The target, a dioxygenase or possibly one domain of it: MRPIFHLSFPVTNMETAIHFYVSHLGAEVGRQAETFTDILLFGAQITLQNDSGNVTAPMPRSRHFGATIAWDHWERLAHAFKDEAFVVEPAKVSYQGQPIEQGKFMLRDPSSNFIEIKAYRSPSDVLGALADQ

The starting nanobody: QVQLQESGGGLVQAGGSLRLSCAASGTILSRNTVGWYRQAPGKERELVAGILTARLRTYADSVKGRFTISRDNAKNTVYLQMNSLKPEDTAVYYCAVYERLDEETILRITYWGQGTQVTVSS

Here is the predicted structure of the unmutated complex.
């Protein structure tokens, strides 16, 4: 089996967290237990921990997770999400005209975890073989 | 185009009941995640209840045991049955549907109704 990325973080309220990830980000629910719920998101297993006392708030913006997606999908999502309250950094394109040209926007979940959605205009120039997955 | 219309709000005494309805056009509610949110004056909009899959429902802790979300697929309508109402349930209630942008995109966009006022007097 190829390694699958795994991430775990606390949430303030499990049902609110599950709703956010399933409804806005299209996550699938995996294992459910009293102290955690797994979700499948971005090709990864993410464990939501029912552990409100250990939620970091405020969260530094440098601590985030997310996905790099195709440019045309990023543009459509950036437009669709532009007025949502959970968008904390609006869509921005940087390095226009360069091989590293990128677009990104950042979301905040109900527990102050940050999710960045990013795209590269020329994915192979930045991601190498990962661009073909 | 997706349109959501809430109805059933009003003034009710504490301990009473109301049933909110959300009728949809331009989308099929049984194929999508749906939810109810509320916003009290001076507060942020908060999740009240959701239908995430055919069998998975979620509720805010403050409404568990008192509120029930359901849907009628034939009428393309989602309901919120609100029992044992309290003054702190006073808010504008919004229906929401979460549609995928297309079949290839995992992310969804939210369409909102215009809201219906619920006022619970003590």
């Amino acid at each position: 089996m190829r390694p699958i990325f795994h991430l775990s973080f606390p949430v303030t309220n499990m049902e609110t967290a599950i709703h956010f990830y399933v409804s806005h980000l299209g996550a699938e629910v995996g294992r459910q237990a009293e102290t955690f719920t797994d979700i499948l998101l971005f090709g990864a297993q993410i464990t939501l921990q029912n552990d409100s006392g250990n939620v970091t708030a405020p969260m530094p913006r440098s601590r985030h997770f997310g996905a790099t997606i195709a440019w045309d999908h990023w543009e459509r999502l950036a437009h669709a999400f532009k007025d949502e309250a959970f968008v904390v950094e609006p869509a921005k394109v940087s390095y226009q005209g360069q091989p590293i040209e990128q677009g990104k926007f950042m979301l905040r979940d109900p527990s102050s975890n940050f999710i960045e959605i990013k795209a590269y205009r020329s994915p192979s120039d930045v991601l190498g073989a990962l661009a073909d997955q | 185009q997706v349109q959501l219309q809430e109805s059933g709000g009003g003034l009710v005494q504490a301990g009473g009941s109301l049933r909110l309805s959300c009728a949809a056009s331009g989308t099929i509610l049984s194929r999508n995640t749906v939810g109810w949110y509320r916003q009290a004056p001076g507060k942020e909009r908060e999740l009240v209840a959701g239908i995430l899959t055919a069998r998975l429902r979620t509720y805010a802790d403050s409404v568990k045991g008192r509120f029930t979300i359901s849907r009628d697929n034939a009428k393309n309508t989602v309901y919120l049955q609100m029992n044992s109402l309290k003054p702190e349930d006073t808010a504008v209630y919004y229906c929401a549907v979460y549609e995928r942008l297309d079949e290839e995109t995992i992310l969804r966009i939210t369409y909102w109704g215009q809201g219906t006022q619920v006022t619970v007097s003590s």

The site on the target is mostly helical, with one stretch running from E15 to L25 and another from H73 to F81. Strand residue I117 and loop residues N13, G26, F42 and E84 complete it. The nanobody initially sets its framework and CDR2 against the first stretch, while CDR3 reaches across both.

All structures and binding effects here come from computer prediction, and none from laboratory measurement. Numbering is sequential along each chain and follows no antibody scheme. Each step makes replacements in the incumbent, the best nanobody so far, and is compared with it.

Q: What do R55D and L107F do to the starting design?

A: Predicted binding is greatly improved, and the pair is kept. In CDR3, L107 rests on the target's L25 and L77, and phenylalanine extends that contact to target F42 and I117. Binder E104 also gains a hydrogen bond to target H73. Position 55 in CDR2 has no lasting contact either way, so a large ring filling a hydrophobic pocket is the likelier cause, though it is not tested alone.

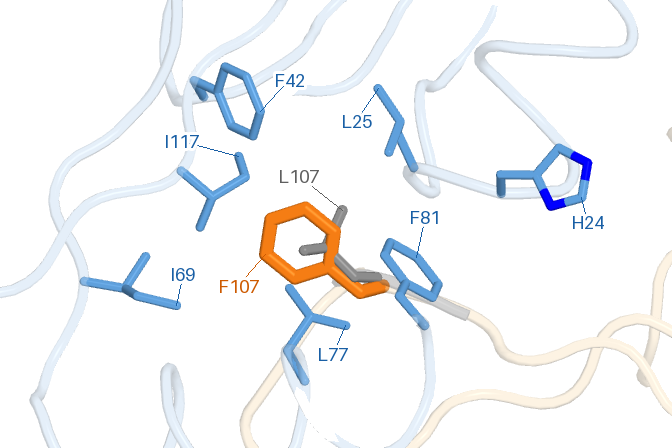
L107F among target L25, F42, L77 and I117, with the old side chain gray, the new one orange and the target's residues blue. In every panel, a dashed line is a polar contact in that particular model; the text follows the consensus of the predictions, so the two can differ.

Q: How do L101F and I106P, both in CDR3, fare?

A: They are expected to help, and both carry forward. F101 keeps leucine's contacts with target R76 and L77 and adds A80. P106 stays on target F42 but moves from L25 to G26. Binder D102 trades its salt bridge with target R76 for a hydrogen bond to H73. Broader nonpolar coverage, a stiffer loop or both may be responsible.

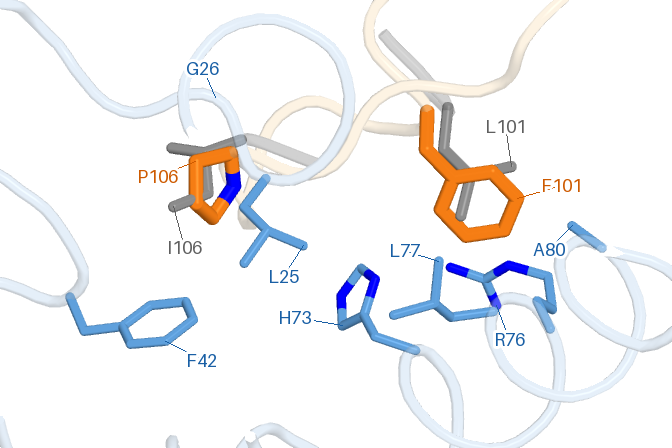
L101F and I106P near target G26, F42, R76, L77 and A80.

Q: What follows from F107V with R108K?

A: The predicted effect is strongly negative. In the incumbent, F107 nestles among target L25, F42, L77, F81 and I117, while R108 lies on target S23 and H24 and makes a main-chain hydrogen bond with H24. The variant has no reliable modelled placement. Lysine preserves the charge, so lost bulk at 107 or arginine's particular shape may be the issue.

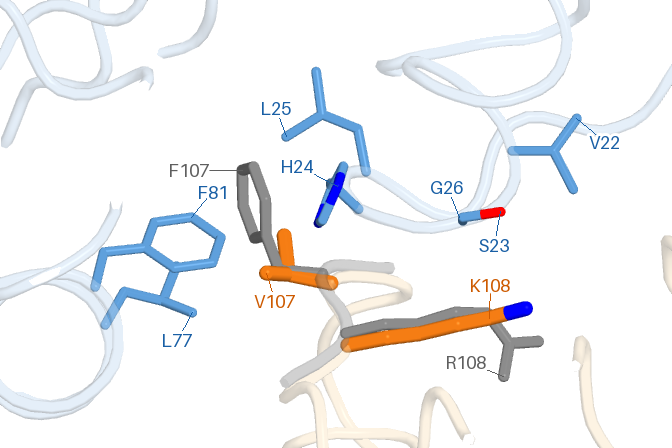
F107V and R108K beside target S23, H24, L25, L77 and F81.

Q: What about G50E and P106T?

A: Predicted binding is reduced. In CDR2, G50 only grazes target H19, whereas glutamate hydrogen-bonds to H19 and S23. T106 bonds to the backbone of target L25 but leaves F42. Meanwhile binder L52 loses target I18 and H19, binder Y59 loses its backbone bond to target E15, and binder D61 approaches that like-charged residue. The new bonds may come at the price of disturbing the existing fit.

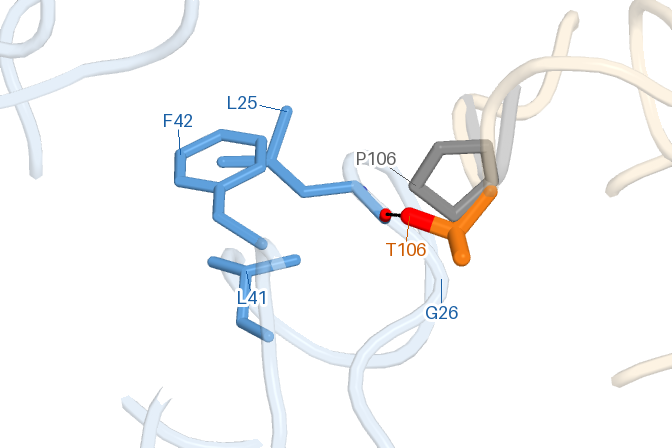
P106T next to target L25, G26 and F42.

Q: How does the design respond to E104S and F107E?

A: This step is predicted to impair binding severely. S104 gives up glutamate's hydrogen bond to target H73. E107 bonds to that histidine instead, but of the hydrophobic pocket it retains only L77, and binder F101, D102 and T105 all lose contacts. A carboxylate is probably a poor substitute for a ring in such nonpolar surroundings.

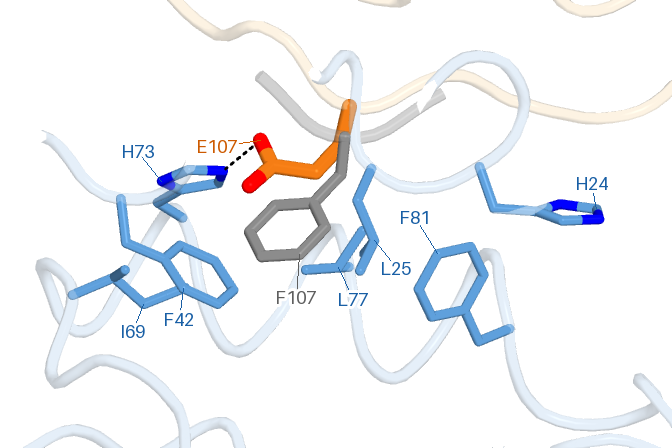
F107E with target L25, F42, H73, L77 and F81.

Q: What is the effect of T58M together with R108I?

A: They are expected to hurt a great deal. Before the change, T58 in CDR2 touches target E15, and R108 lies along target S23 and H24. Afterwards the complex is too uncertain for contacts to be read. Both positions lose a polar group, and branched isoleucine might strain CDR3, but the cause remains open.

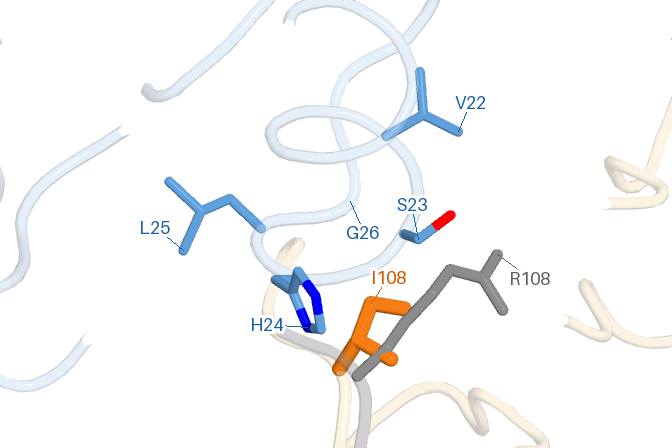
R108I near target S23, H24 and G26.

Q: And Y59W with R108M?

A: Predicted binding is sharply reduced. W59 in CDR2 keeps the backbone hydrogen bond to target E15. M108 preserves arginine's contacts with target S23 and H24, including the main-chain bond, and adds G26. Although binder L52 loses target I18, the contacts do not explain so large a drop. Arginine may supply something that a contact inventory misses.

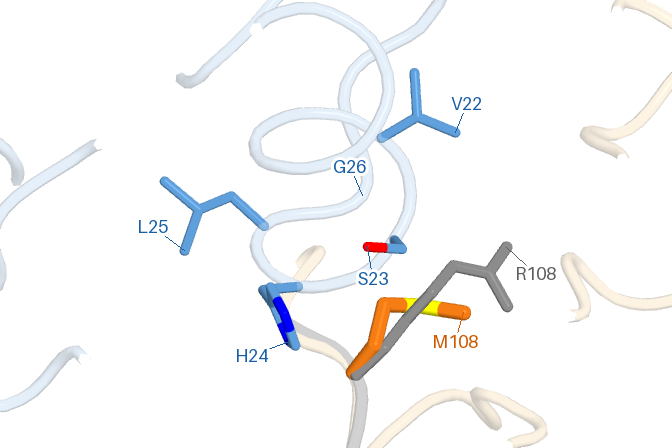
R108M alongside target S23, H24 and G26.

Q: Where do T53A and R108D lead?

A: Their predicted effect is heavily negative, and no dependable arrangement of the complex emerges. T53 in CDR2 only brushes target V22 and A27, so it has little direct contact to lose. Suspicion falls more on 108, where a short, negative side chain succeeds a long, positive one against target S23 and H24.

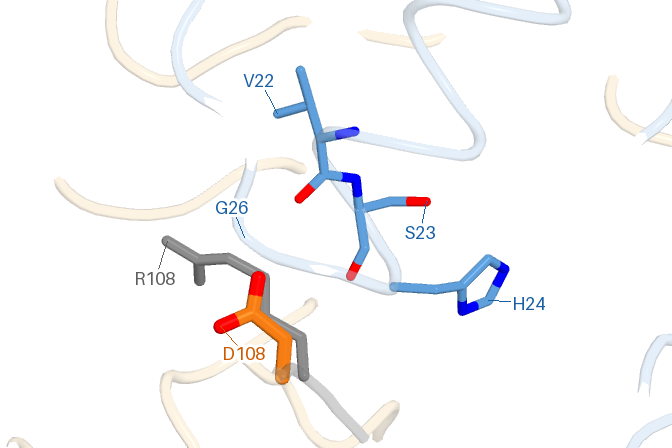
R108D by target V22, S23 and H24.

Q: What happens with T53I and E104L?

A: The pair is predicted to impair binding. I53 finds no stable partner, and its binder neighbour L52 loses target I18. L104 still touches target H73 but cannot hydrogen-bond to it as glutamate does. This edge of the site may prefer a polar partner.

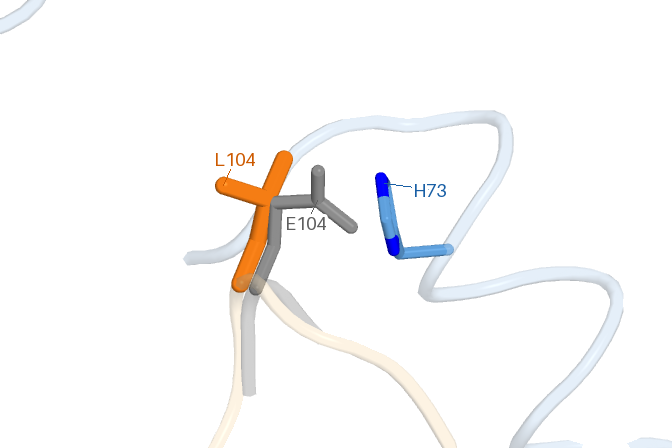
E104L next to target H73.

Q: How do Y98V and F101P compare with the incumbent?

A: Predicted binding is much reduced, with no trustworthy docking geometry. In CDR3, Y98 covers target H19, S23 and H24, and F101 covers target R76, L77 and A80. Replacing both rings with smaller residues plausibly weakens the hold on both helical stretches, and proline may also bend the loop.

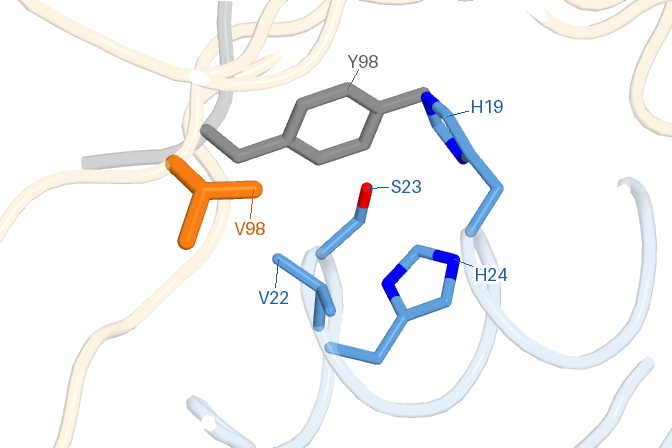
Y98V facing target H19, S23 and H24.

Q: What comes of D102S and E104D?

A: They are expected to hurt. Both original CDR3 acids hydrogen-bond to target H73. S102 merely skims target H73 and R76, while the shorter D104 touches H73 without bonding. Binder T105 also loses target I69. Reach seems to matter here as well as charge.

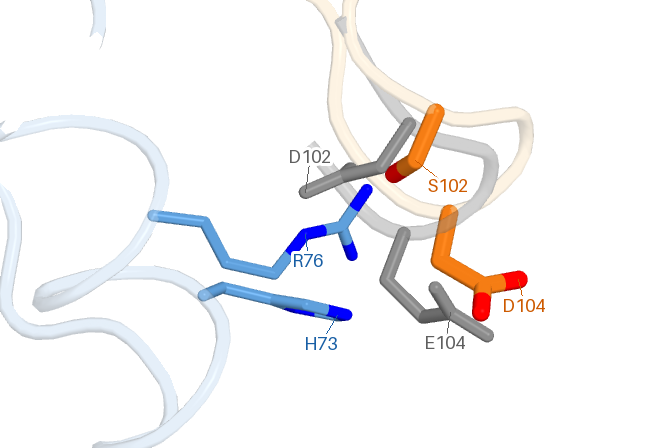
D102S and E104D near target H73 and R76.

Q: What does L56I do alongside F107V?

A: The predicted effect is markedly negative. In CDR2, I56 touches target V29 just as leucine does. V107 keeps target L77 and F81 but no longer reaches L25, F42 or I117, and binder P106 also loses F42. With binder R108 intact this time, the result suggests that valine is too small for the pocket, hydrophobic though it is.

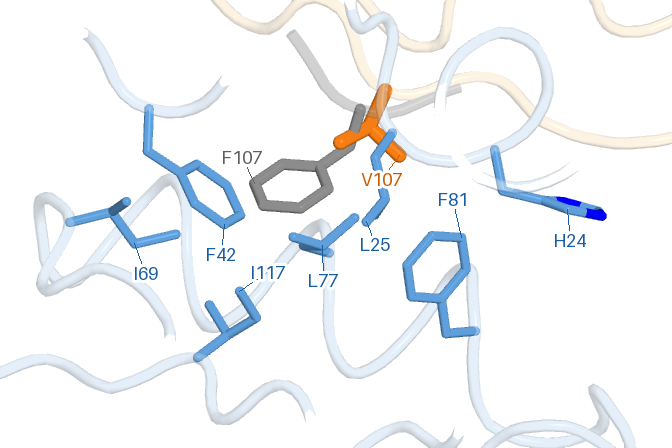
F107V amid target L25, F42, L77, F81 and I117.

Q: What is the outcome of T53L with Y98I?

A: This combination is predicted to impair binding greatly, and the nanobody cannot be placed with confidence. T53 is peripheral in the incumbent, whereas Y98 spans target H19, S23 and H24. Isoleucine has neither a flat ring nor a hydroxyl to offer that polar surface, which makes it the likelier liability.

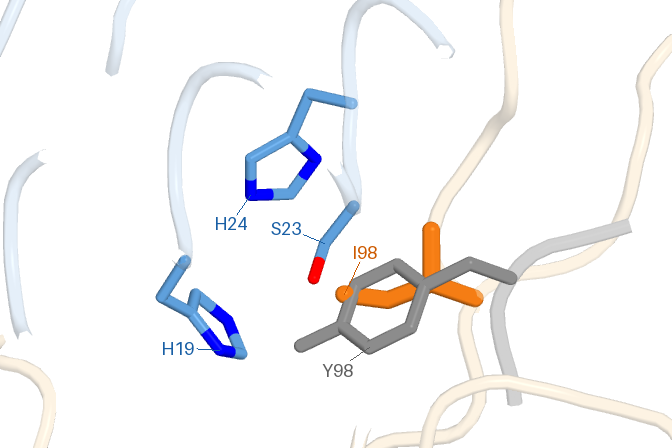
Y98I with target H19, S23 and H24.

Q: How about T58A and Y98K?

A: Predicted binding is substantially reduced. A58 keeps threonine's contact with target E15 and adds H19. K98 stays on target S23 and H24, even hydrogen-bonding to H24, but leaves H19. Further along CDR3, D102, T105 and P106 lose their respective contacts with target H73, I69 and F42, although new polar links form to target R76 and E84. Tyrosine may help position the whole loop.

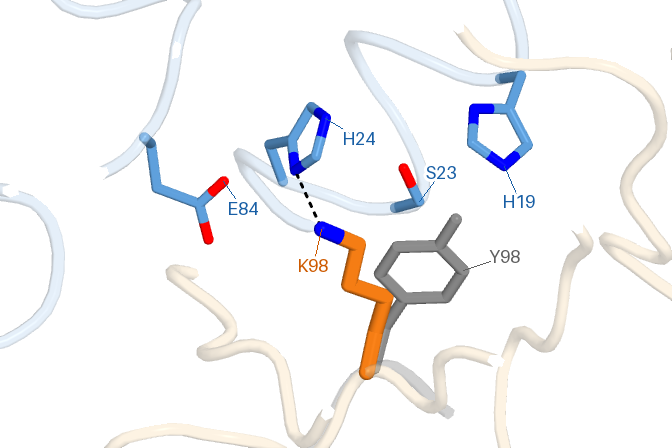
Y98K near target H19, S23, H24 and E84.

Q: What results from E99M and T105S in CDR3?

A: Predicted binding is improved, and this becomes the incumbent. Position 99 has no persistent target contact before or after, and S105 drops threonine's contact with target I69. The gains lie elsewhere: binder Y98 hydrogen-bonds to target H19, binder D102 regains its salt bridge to target R76, and binder P106 makes a main-chain bond with target G26, though it leaves F42. The effect is presumably indirect, through how the loop settles.

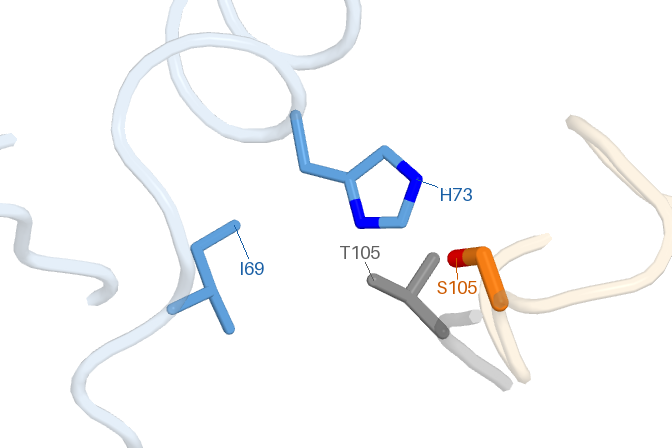
T105S beside target I69 and H73.

Q: What do F107V and R108L do in this background?

A: They are expected to hurt badly, and the modelled complex is again unreliable. The step removes both the ring in the target's pocket around L25 and L77 and the arginine on target S23 and H24. That fits the earlier results at these positions without separating their contributions.

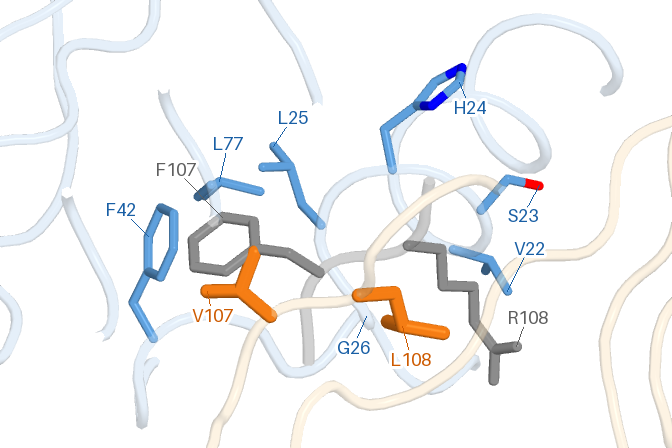
R108L and F107V near target S23, H24, L25, F42 and L77.

Q: How do T33L and T58R perform?

A: The predicted effect is negative and large. In CDR1, L33 presses on target V22 and S23, which threonine only grazes. R58 turns a simple contact with target E15 into a salt bridge. However, binder Y59 loses its backbone bond to that glutamate, and binder L52 loses target I18. The bulkier side chains may displace CDR2 despite the attractive charge pairing.

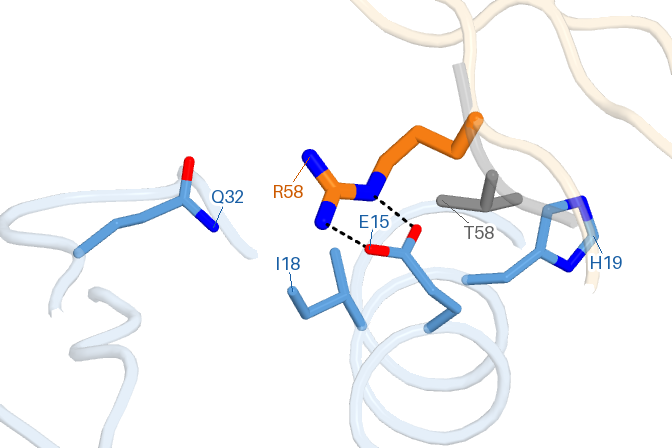
T58R with target E15, I18 and H19.

Q: What changes with T33N and I109R?

A: The pair is predicted to improve binding and is retained. Like threonine, N33 makes only glancing contact with target V22 and S23. In CDR3, R109 keeps isoleucine's contact with target A80 but loses F81. Binder T58 gains target H19, and binder S105 and F107 gain target H73, while binder L52 and P106 lose contacts. Arginine could complement the nearby target E84, but no salt bridge appears, and the contacts leave the gain largely unexplained.

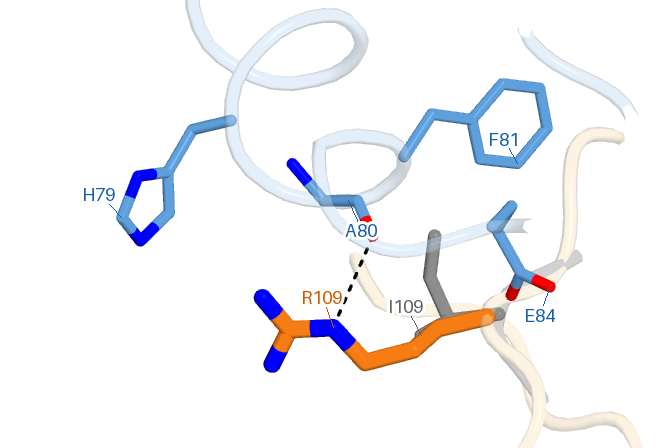
I109R near target A80, F81 and E84.

This design is the overall best. It carries T33N, R55D, E99M, L101F, T105S, I106P, L107F and I109R, its interface is modelled with confidence, and its predicted binding is far better than that of the start.

The final nanobody: QVQLQESGGGLVQAGGSLRLSCAASGTILSRNNVGWYRQAPGKERELVAGILTADLRTYADSVKGRFTISRDNAKNTVYLQMNSLKPEDTAVYYCAVYMRFDEESPFRRTYWGQGTQVTVSS

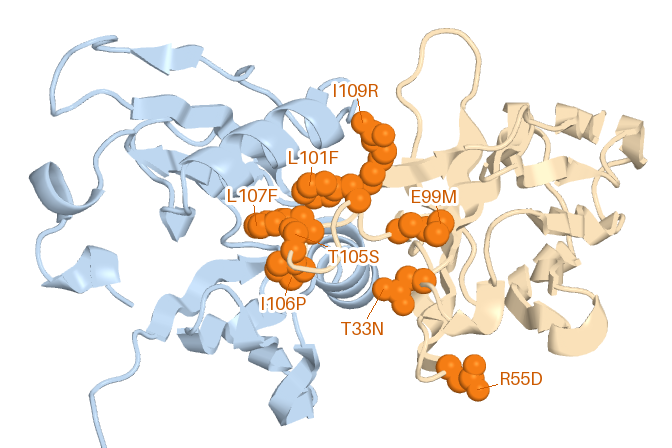
The whole final complex, with the target pale blue, the binder pale orange and the side chains that differ from the start as orange spheres.

What this target wants must be inferred from paired replacements, but the predictions consistently favor an aromatic CDR3. They favor phenylalanine at binder position 107 for the target's pocket of L25, F42, L77, F81 and I117, tyrosine at 98 across target H19, S23 and H24, and phenylalanine at 101 over target R76, L77 and A80. They also favor arginine at 108, beside target S23 and H24, since every variant without it fares much worse, even one with lysine.

Around that core, the predictions favor aspartate at binder 102 for target R76 and polar side chains near target H73. A compact threonine at binder 58 accompanies the links from binder Y59 and K64 to target E15 and from binder D61 to target N13. The changes to avoid, by the same predictions, are small or charged residues at 107, nonaromatic ones at 98, any loss of R108, and added bulk at 50 or 58, where a new hydrogen bond or salt bridge can coincide with the loss of established contacts.